The target is a helix-turn-helix protein from Rhodospirillales.

Target sequence: MAYKKKPNPQPIQAAEPISRLLTPEEAGQLMGVAAQTLAHWRNRGCGPRYLTLTARCIRYDEAVLRAWLDSRIRASTAENEE

Starting antibody Fv, numbered sequentially along each chain: VH: QVQLVQSGAEVKKPGSSVKVSCKASGGTSGIPIWSWVRQAPGQGLEWMGWIIPTLRKENYAQKFQGRVIITADESSNTAYMELNSLKSEDTAVYYCAKTNYQLFMDDGKVKVRQTLIWGQGTMVTVSS VL: DIVLTQTPLSLPVSLGDQASISCRSSQSLLDSNGNNNLHWYLQKPGQSPKLLIYKASNRASGVPDRFSGSGSGTDFTLKISRVEAEDLGVYFCSQTDGSLRWTFGAGTKLELK

Co-folded model of the target and the binder:
């Protein structure tokens, strides 16, 4: 019985680190806003970038979301009002 | 309504460590940054570092790098500052401060509103 | 590292005087949004610092209008138009840089003559 050895697969080469995909509810909890607020921002063309996996499946890349939050904090110069 | 309450005064020997807690009482919203600032008797204010738990980031002043550890427990709304290898020069009042970043939309853009509160301070005395 | 230099370090006044405190930064505090990230605090004996002025010229909530801040870039001034007894204490300027690191000036003690 002859047995063919498959060649070793090449290492997977990723251009970006693998990141967790968050639901709108999970993203909202991380950001301190409601998932509905995120939906309003998507409809208005603002807020963090998101993925449309299907017509009804919205996801947020966790690494992109955290970087976006970081940029908002660093760009904001409004100090407390109280 | 929101207040920061720090743990009580401590007396420590040189070479030991101290861990000061800072608990926020009352409701808070937004993304917190917990900062620690100290003040030696009769001296000015000295920033030690901060933690942003939501972003899993810390930043320490160069003077304290390697000696200070700042942590936070989001479930109990409490931050901690641990200072190791204490010297007499570390005798000071240690303050926590909490900045809350609240996201809101204005003019089609998402902006951030900040609030800042200070704890009452914790006296740490380092003596032989 | 950003260094904030306050002058004077001690400011004796009579009640009702105008007071002026200077803060000079070793680097520009003007950010890309056009804001000067320079803040002023008052610390009374035995108390935590209290924010008076943020972003050079904005009064924090509850701060009387006799306090005003001005300046841009590297040179900033806090003015008190008529000093009252509750204004006595130590004034600090502070900055928050692009990495959110804080720096404080050495302080200016406002005290009665």
């Amino acid at each position: 019985m002859a047995y063919k050895k498959k060649p070793n697969p090449q290492p997977i080469q990723a251009a970006e680190p693998i990141s967790r995909l968050l639901t709108p509810e999970e993203a909202g909890q991380l950001m301190g806003v409601a998932a509905q607020t995120l939906a309003h921002w998507r409809n208005r063309g603002c807020g963090p970038r998101y993925l449309t996996l299907t017509a009804r499946c919205i996801r947020y890349d966790e690494a992109v979301l955290r970087a976006w939050l970081d940029s908002r904090i660093r760009a904001s110069t409004a100090e407390n009002e109280e | 309504q929101v207040q920061l309450v720090q743990s009580g005064a401590e007396v420590k020997k040189p070479g030991s460590s101290v861990k000061v807690s800072c608990k926020a009482s009352g409701g808070t919203s937004g993304i917190p940054i917990w900062s620690w600032v100290r003040q030696a008797p009769g001296q000015g204010l000295e920033w030690m570092g901060w933690i942003i738990p939501t972003l899993r980031k810390e930043n320490y002043a160069q003077k304290f790098q390697g000696r200070v550890i700042i942590t936070a427990d989001e479930s109990s709304n409490t931050a901690y500052m641990e200072l190791n290898s204490l010297k007499s020069e570390d005798t000071a009042v240690y303050y926590c401060a909490k900045t809350n970043y609240q996201l809101f939309m204005d003019d089609g853009k998402v902006k951030v509103r900040q609030t800042l509160i200070w704890g009452q301070g914790t006296m740490v005395t380092v003596s032989s | 590292d950003i260094v904030l230099t306050q002058t004077p370090l001690s400011l004796p006044v009579s009640l009702g005087d105008q007071a002026s405190i200077s803060c000079r930064s070793s680097q520009s505090l003007l950010d890309s949004n056009g804001n000067n990230n320079l803040h002023w605090y008052l610390q009374k004996p035995g108390q935590s610092p209290k924010l008076l002025i943020y972003k050079a010229s904005n009064r924090a909530s509850g701060v009387p209008d006799r306090f005003s801040g001005s300046g841009s870039g590297t040179d900033f001034t806090l003015k008190i138009s008529r000093v009252e007894a509750e204004d006595l204490g130590v004034y600090f300027c502070s900055q928050t840089d692009g990495s959110l690191r804080w720096t404080f000036g050495a302080g200016t003690k406002l005290e009665l003559k």

All structures and binding outcomes here are computed, not measured.

## Variant 1: heavy 115

Heavy T115, in CDR-H3, only grazes target N80. What does T to K at position 115 do?

Prediction: The variant is more likely to bind, by the model, and becomes the parent. Lysine has no steady partner, but heavy L103 gains target W41 and W68, while light K55 loses target T77 and A78. Positive charge may suit the target's acidic tail.

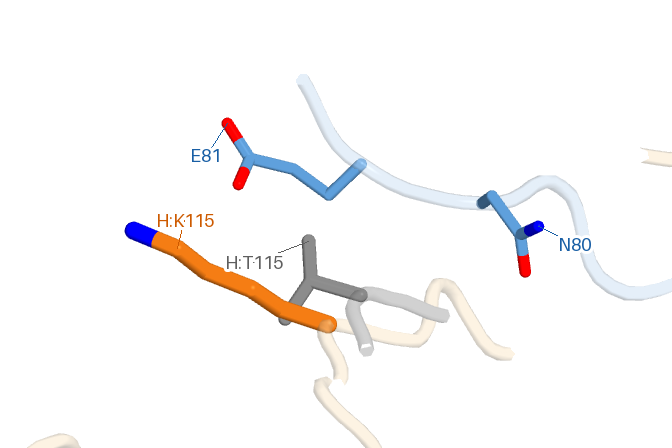
Heavy T to K at position 115, with the old side chain gray, the new one orange, and target N80 and E81 blue. These views use one predicted model apiece and draw its polar contacts as dashes; the description keeps to bonds found in a majority of the models.

## Variant 2: light 98

Light G98, in CDR-L3, brushes target R74. How does G to R at position 98 fare?

Prediction: The model finds binding about as likely, so the parent stays. The hydrogen bond to target R74 uses backbone, which needs no particular side chain.

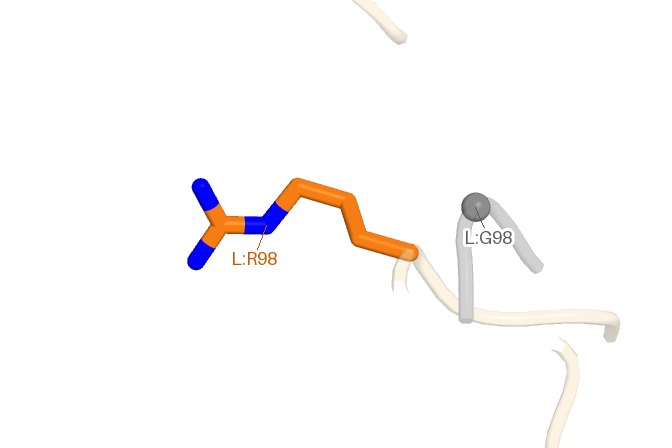
Light G to R at position 98, with no target residue close enough to draw.

## Variant 3: heavy 56

Heavy R56, in CDR-H2, forms a salt bridge with target E62 but lies near the positive target R66. What follows from R to L at position 56?

Prediction: The modelled chance of binding hardly moves, and the parent is kept. Leucine rests against target R66; losing attraction and repulsion together may even out.

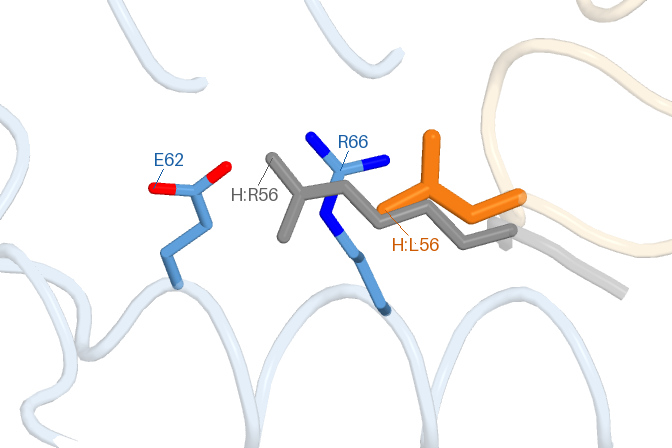
Heavy R to L at position 56, beside target E62 and R66.

## Variant 4: heavy 105

Heavy M105, in CDR-H3, lies against target H40, W41, R44 and C46. What about M to Y at position 105?

Prediction: By the model, this variant is about as likely to bind, and it is set aside. Tyrosine covers much the same patch, apart from target H40.

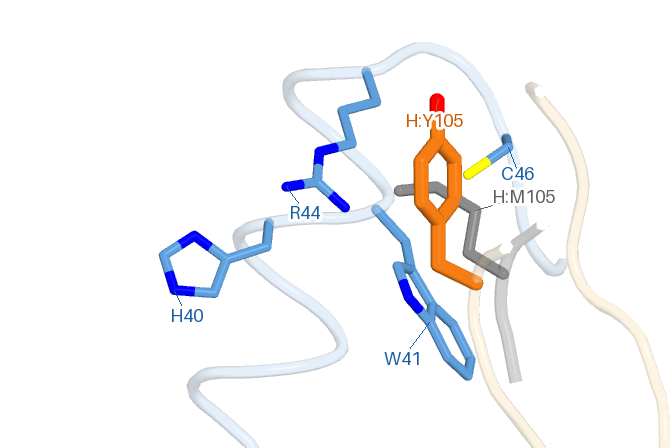
Heavy M to Y at position 105, beside target H40, W41, R44 and C46.

## Variant 5: heavy 105, light 37

Heavy M105 covers the target W41 patch, while light N37, in CDR-L1, has no steady contact. How do heavy M to D at position 105 and light N to Y at position 37 fare together?

Prediction: The pair is far less likely to bind, by the model, and is dropped. Aspartate hydrogen-bonds to target W41, tyrosine meets target T77, and heavy L103 loses target V33, W41 and W68. That lost packing may matter, but neither replacement can be singled out.

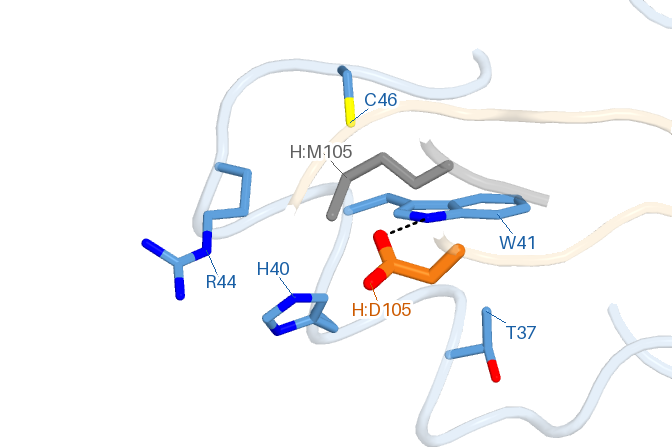
Heavy M to D at position 105, beside target H40, W41, R44 and C46.

## Variant 6: heavy 114

Heavy Q114, in CDR-H3, skims target N80 and E81. What does Q to R at position 114 bring?

Prediction: The model rates binding more likely, making this the new parent. Arginine hydrogen-bonds to the backbone of target A78, although heavy V110 loses its backbone bond to target R72. Added positive charge plausibly complements the acidic tail.

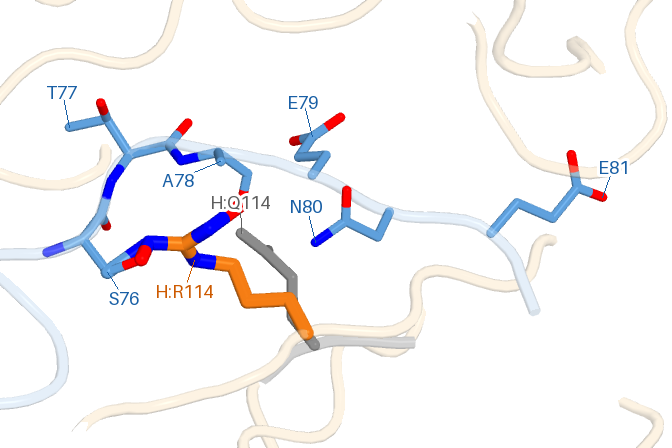
Heavy Q to R at position 114, beside target S76 through E81.

## Variant 7: heavy 105

Heavy M105 still touches target H40, W41, R44 and C46. How does M to E at position 105 compare?

Prediction: Binding is about equally likely in the model, and the parent stands. Glutamate keeps target W41 and forms a salt bridge with target R44, perhaps offsetting the packing it gives up.

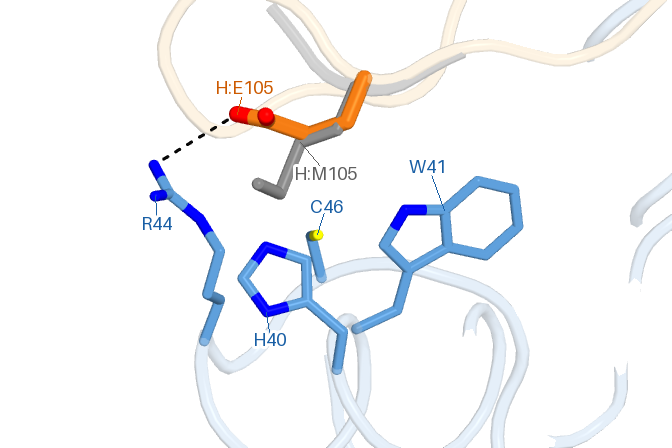
Heavy M to E at position 105, beside target H40, W41, R44 and C46.

## Variant 8: light 97

Light D97, in CDR-L3, has no lasting target contact. What happens with D to N at position 97?

Prediction: The model sees little difference, so aspartate stays. Asparagine only brushes target T77, suggesting a peripheral position.

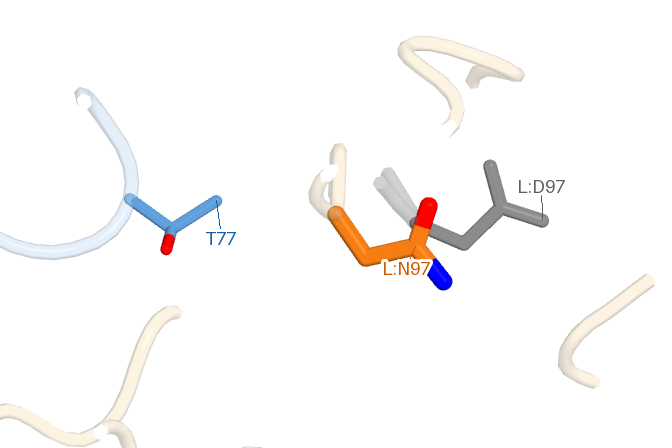
Light D to N at position 97, near target T77.

## Variant 9: light 54

Light Y54, in the framework, rests against target N80. What is the effect of Y to F at position 54?

Prediction: The computed likelihood of binding holds level, as the parent is retained. Phenylalanine touches target E79 and N80, so the hydroxyl seems dispensable.

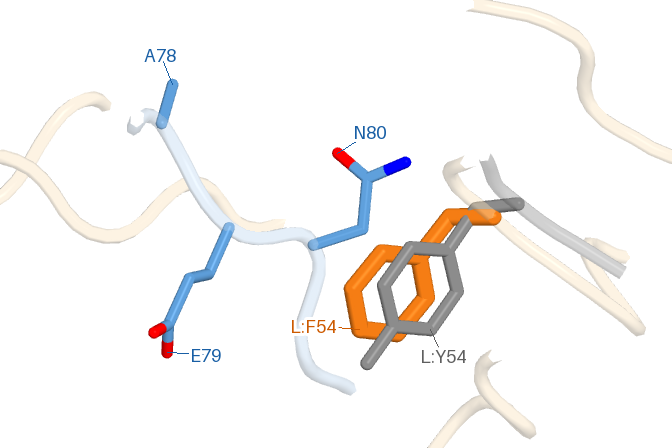
Light Y to F at position 54, beside target A78, E79 and N80.

## Variant 10: heavy 103 and 110

In CDR-H3, heavy L103 contacts target M31, V33, W68 and R72, and heavy V110 contacts target W41, C46 and W68. What comes of L to V at position 103 with V to T at position 110?

Prediction: Binding becomes far less likely, by the model, and both are discarded. Valine reaches only target W41 and W68, and threonine only W68. Shorter and more polar side chains probably fit this hydrophobic surface poorly, though their separate effects are unknown.

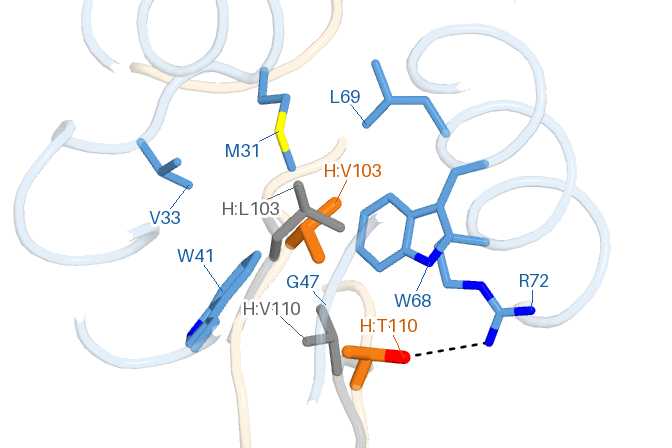
Heavy L to V at position 103 and V to T at position 110, among target M31, V33, W41, W68 and R72.

## Variant 11: heavy 33 and 105

Heavy I33, in CDR-H1, grazes target I73, and heavy M105 covers the target W41 patch. What results from I to L at position 33 with M to E at position 105?

Prediction: This combination is more likely to bind, by the model, and takes over as parent. Glutamate touches target W41 and pairs with R44, while leucine has no steady contact. Elsewhere, heavy K57, L103 and V112 gain packing against target D70, L69 and S76, respectively. Glutamate alone made little difference, so leucine appears to contribute indirectly, by itself or in combination.

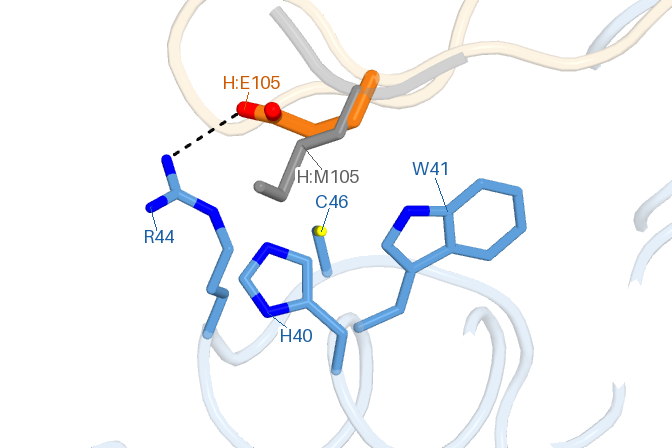
Heavy M to E at position 105, beside target H40, W41, R44 and C46.

## Variant 12: light 99

Light S99, in CDR-L3, sits at the fringe of target R74. How does S to A at position 99 fare?

Prediction: The modelled odds of binding are much the same, leaving the parent in place. Alanine makes equally faint contact, so the hydroxyl probably adds little.

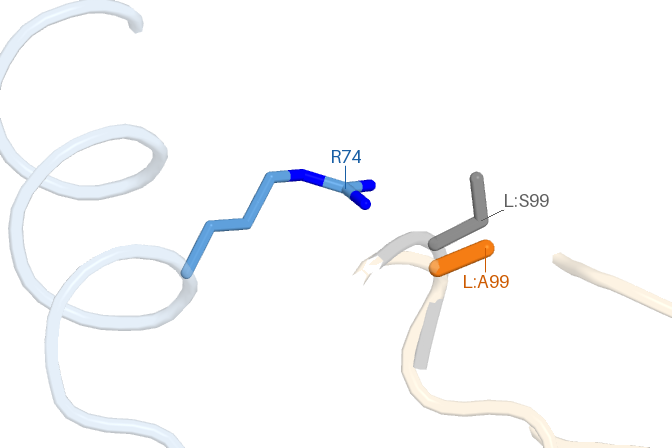
Light S to A at position 99, near target R74.

## Variant 13: heavy 105

Heavy E105 touches target W41 and pairs with target R44. What does E to W at position 105 do?

Prediction: The model judges it less likely to bind, so glutamate remains. Tryptophan lies against target R44 and C46 without the salt bridge. It may be too bulky to keep the target W41 contact that methionine, tyrosine and glutamate all make.

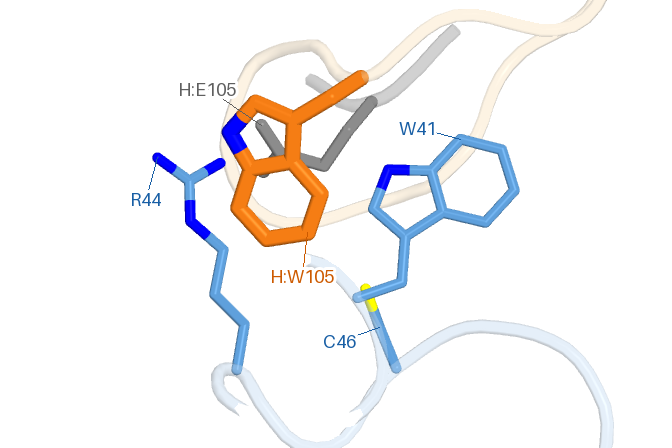
Heavy E to W at position 105, beside target W41, R44 and C46.

## Variant 14: heavy 54

Heavy T54, in CDR-H2, touches target L30 and makes a backbone hydrogen bond to target R66. What about T to Y at position 54?

Prediction: With tyrosine, binding is less likely by the model, and the parent stays. It keeps those interactions and adds packing against target R66 and L69, so the contacts do not explain the decline.

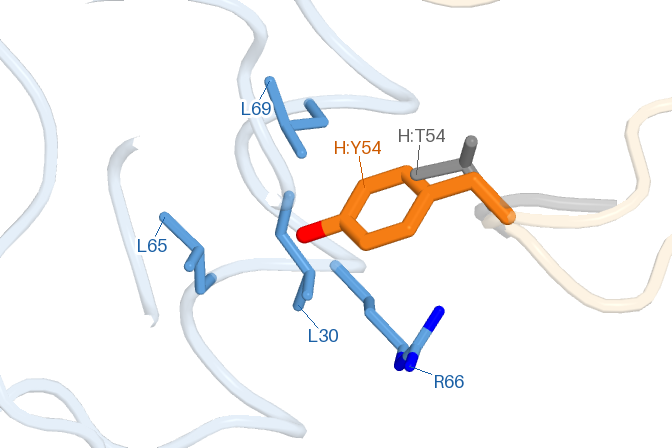
Heavy T to Y at position 54, beside target L30, L65, R66 and L69.

## Variant 15: heavy 57

Heavy K57, in CDR-H2, lies against target D70 and forms a salt bridge with it, near the positive target R74. What follows from K to Y at position 57?

Prediction: The variant is far less likely to bind, by the model, and is dropped. Tyrosine still touches target D70 but cannot pair with its charge, the probable cause. Heavy T54, L55 and L103 also lose some packing.

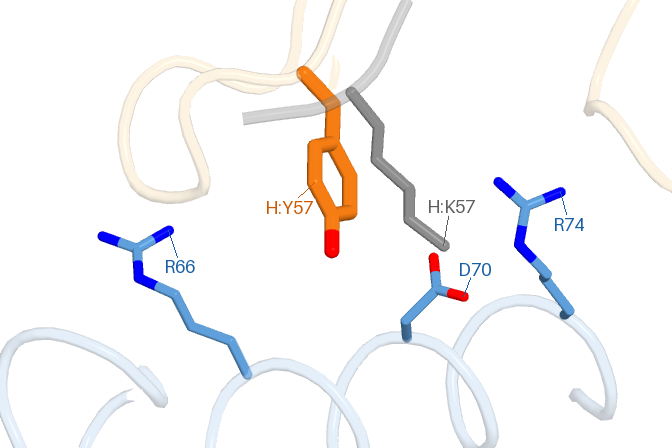
Heavy K to Y at position 57, beside target R66, D70 and R74.

## Variant 16: heavy 57

The parent's heavy K57 pairs with target D70. How does K to W at position 57 compare?

Prediction: The model makes binding less likely, so lysine is kept. Tryptophan touches target D70, but the antibody shifts and heavy I31 trades target L69 and I73 for M31. Neither aromatic residue seems to make up for the salt bridge.

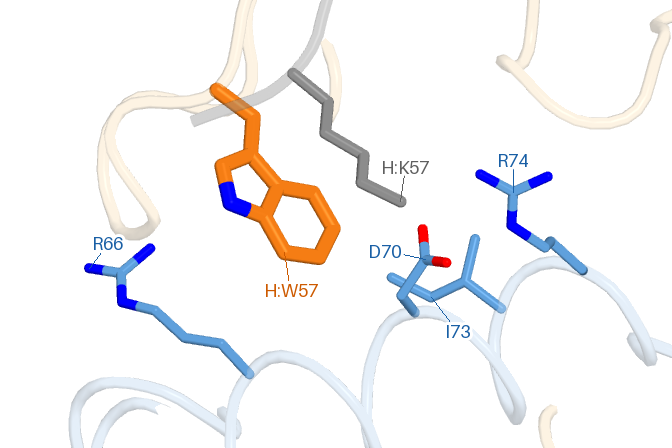
Heavy K to W at position 57, beside target R66, D70, I73 and R74.

## Variant 17: heavy 115

Heavy K115 now rests against target E82. What happens with K to P at position 115?

Prediction: By the model, the variant is far less likely to bind, and lysine stays. Proline merely brushes target N80, and heavy L103 loses target R72. Removing the charge and constraining the loop's backbone could both contribute.

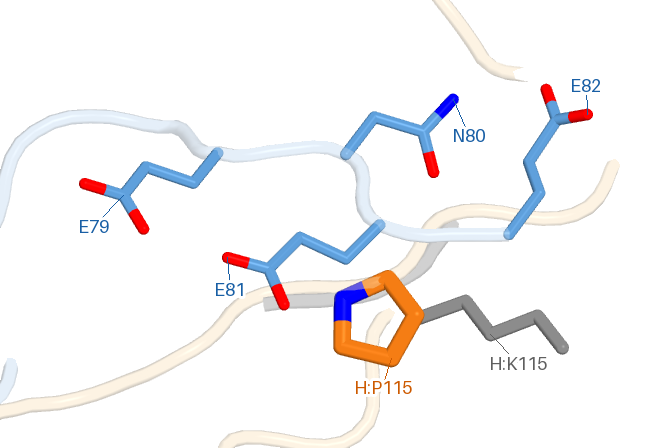
Heavy K to P at position 115, beside target E79 through E82.

## Variant 18: heavy 53

Heavy P53, in CDR-H2, makes glancing contact with target R66. What does P to L at position 53 do?

Prediction: The modelled chance of binding is essentially unchanged, and the parent stands. Leucine stays just as peripheral, and heavy K57 loses packing against target D70 at little apparent cost.

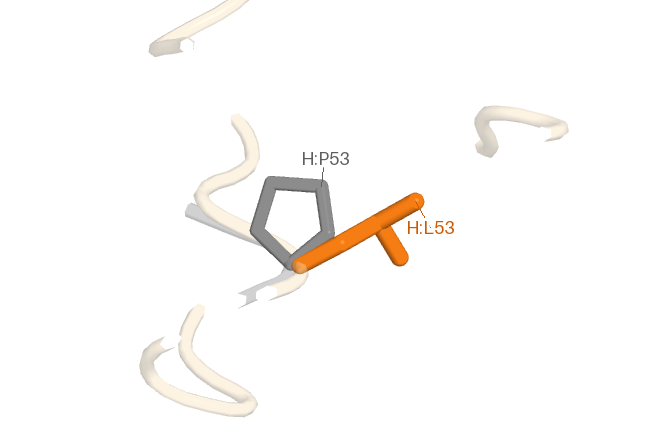
Heavy P to L at position 53, with no target residue close enough to draw.

## What the target wants

The best design is variant 11, which carries heavy I to L at position 33, M to E at position 105, Q to R at position 114 and T to K at position 115. By the model, it is far more likely to bind than the start, and its interface is confidently predicted.

Final sequence: VH: QVQLVQSGAEVKKPGSSVKVSCKASGGTSGIPLWSWVRQAPGQGLEWMGWIIPTLRKENYAQKFQGRVIITADESSNTAYMELNSLKSEDTAVYYCAKTNYQLFEDDGKVKVRRKLIWGQGTMVTVSS VL: DIVLTQTPLSLPVSLGDQASISCRSSQSLLDSNGNNNLHWYLQKPGQSPKLLIYKASNRASGVPDRFSGSGSGTDFTLKISRVEAEDLGVYFCSQTDGSLRWTFGAGTKLELK

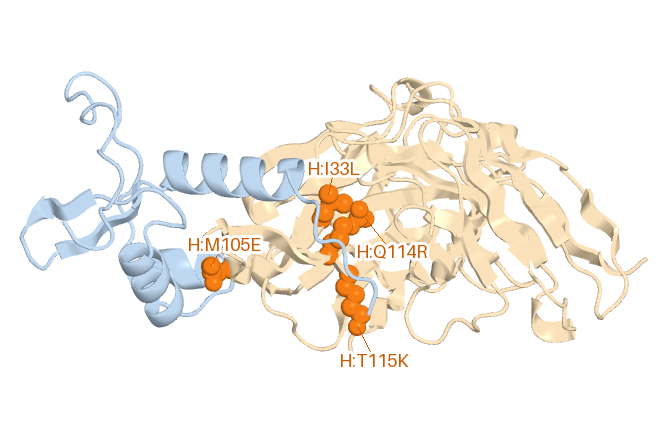
The final complex, with the target pale blue, the binder pale orange and side chains that differ from the start as orange spheres.

The predictions favor a hydrophobic center, with heavy L103 and V110 covering target M31, V33, W41, C46, W68 and L69, supported by heavy I31, L55 and Y101 along the target helix bearing L69 and I73. Around it they favor complementary charge: heavy K57 for target D70, and heavy R114 and K115 beside the acidic tail. Heavy 105 accepts glutamate, methionine or tyrosine against target W41; the best design pairs glutamate there with leucine at heavy 33.

Heavy 53 and 56 and light 54, 97, 98 and 99 tolerate the replacements tried. The predictions argue against aromatics at heavy 54 or 57, tryptophan at heavy 105, proline at heavy 115, heavy V103 combined with T110, and heavy D105 combined with light Y37.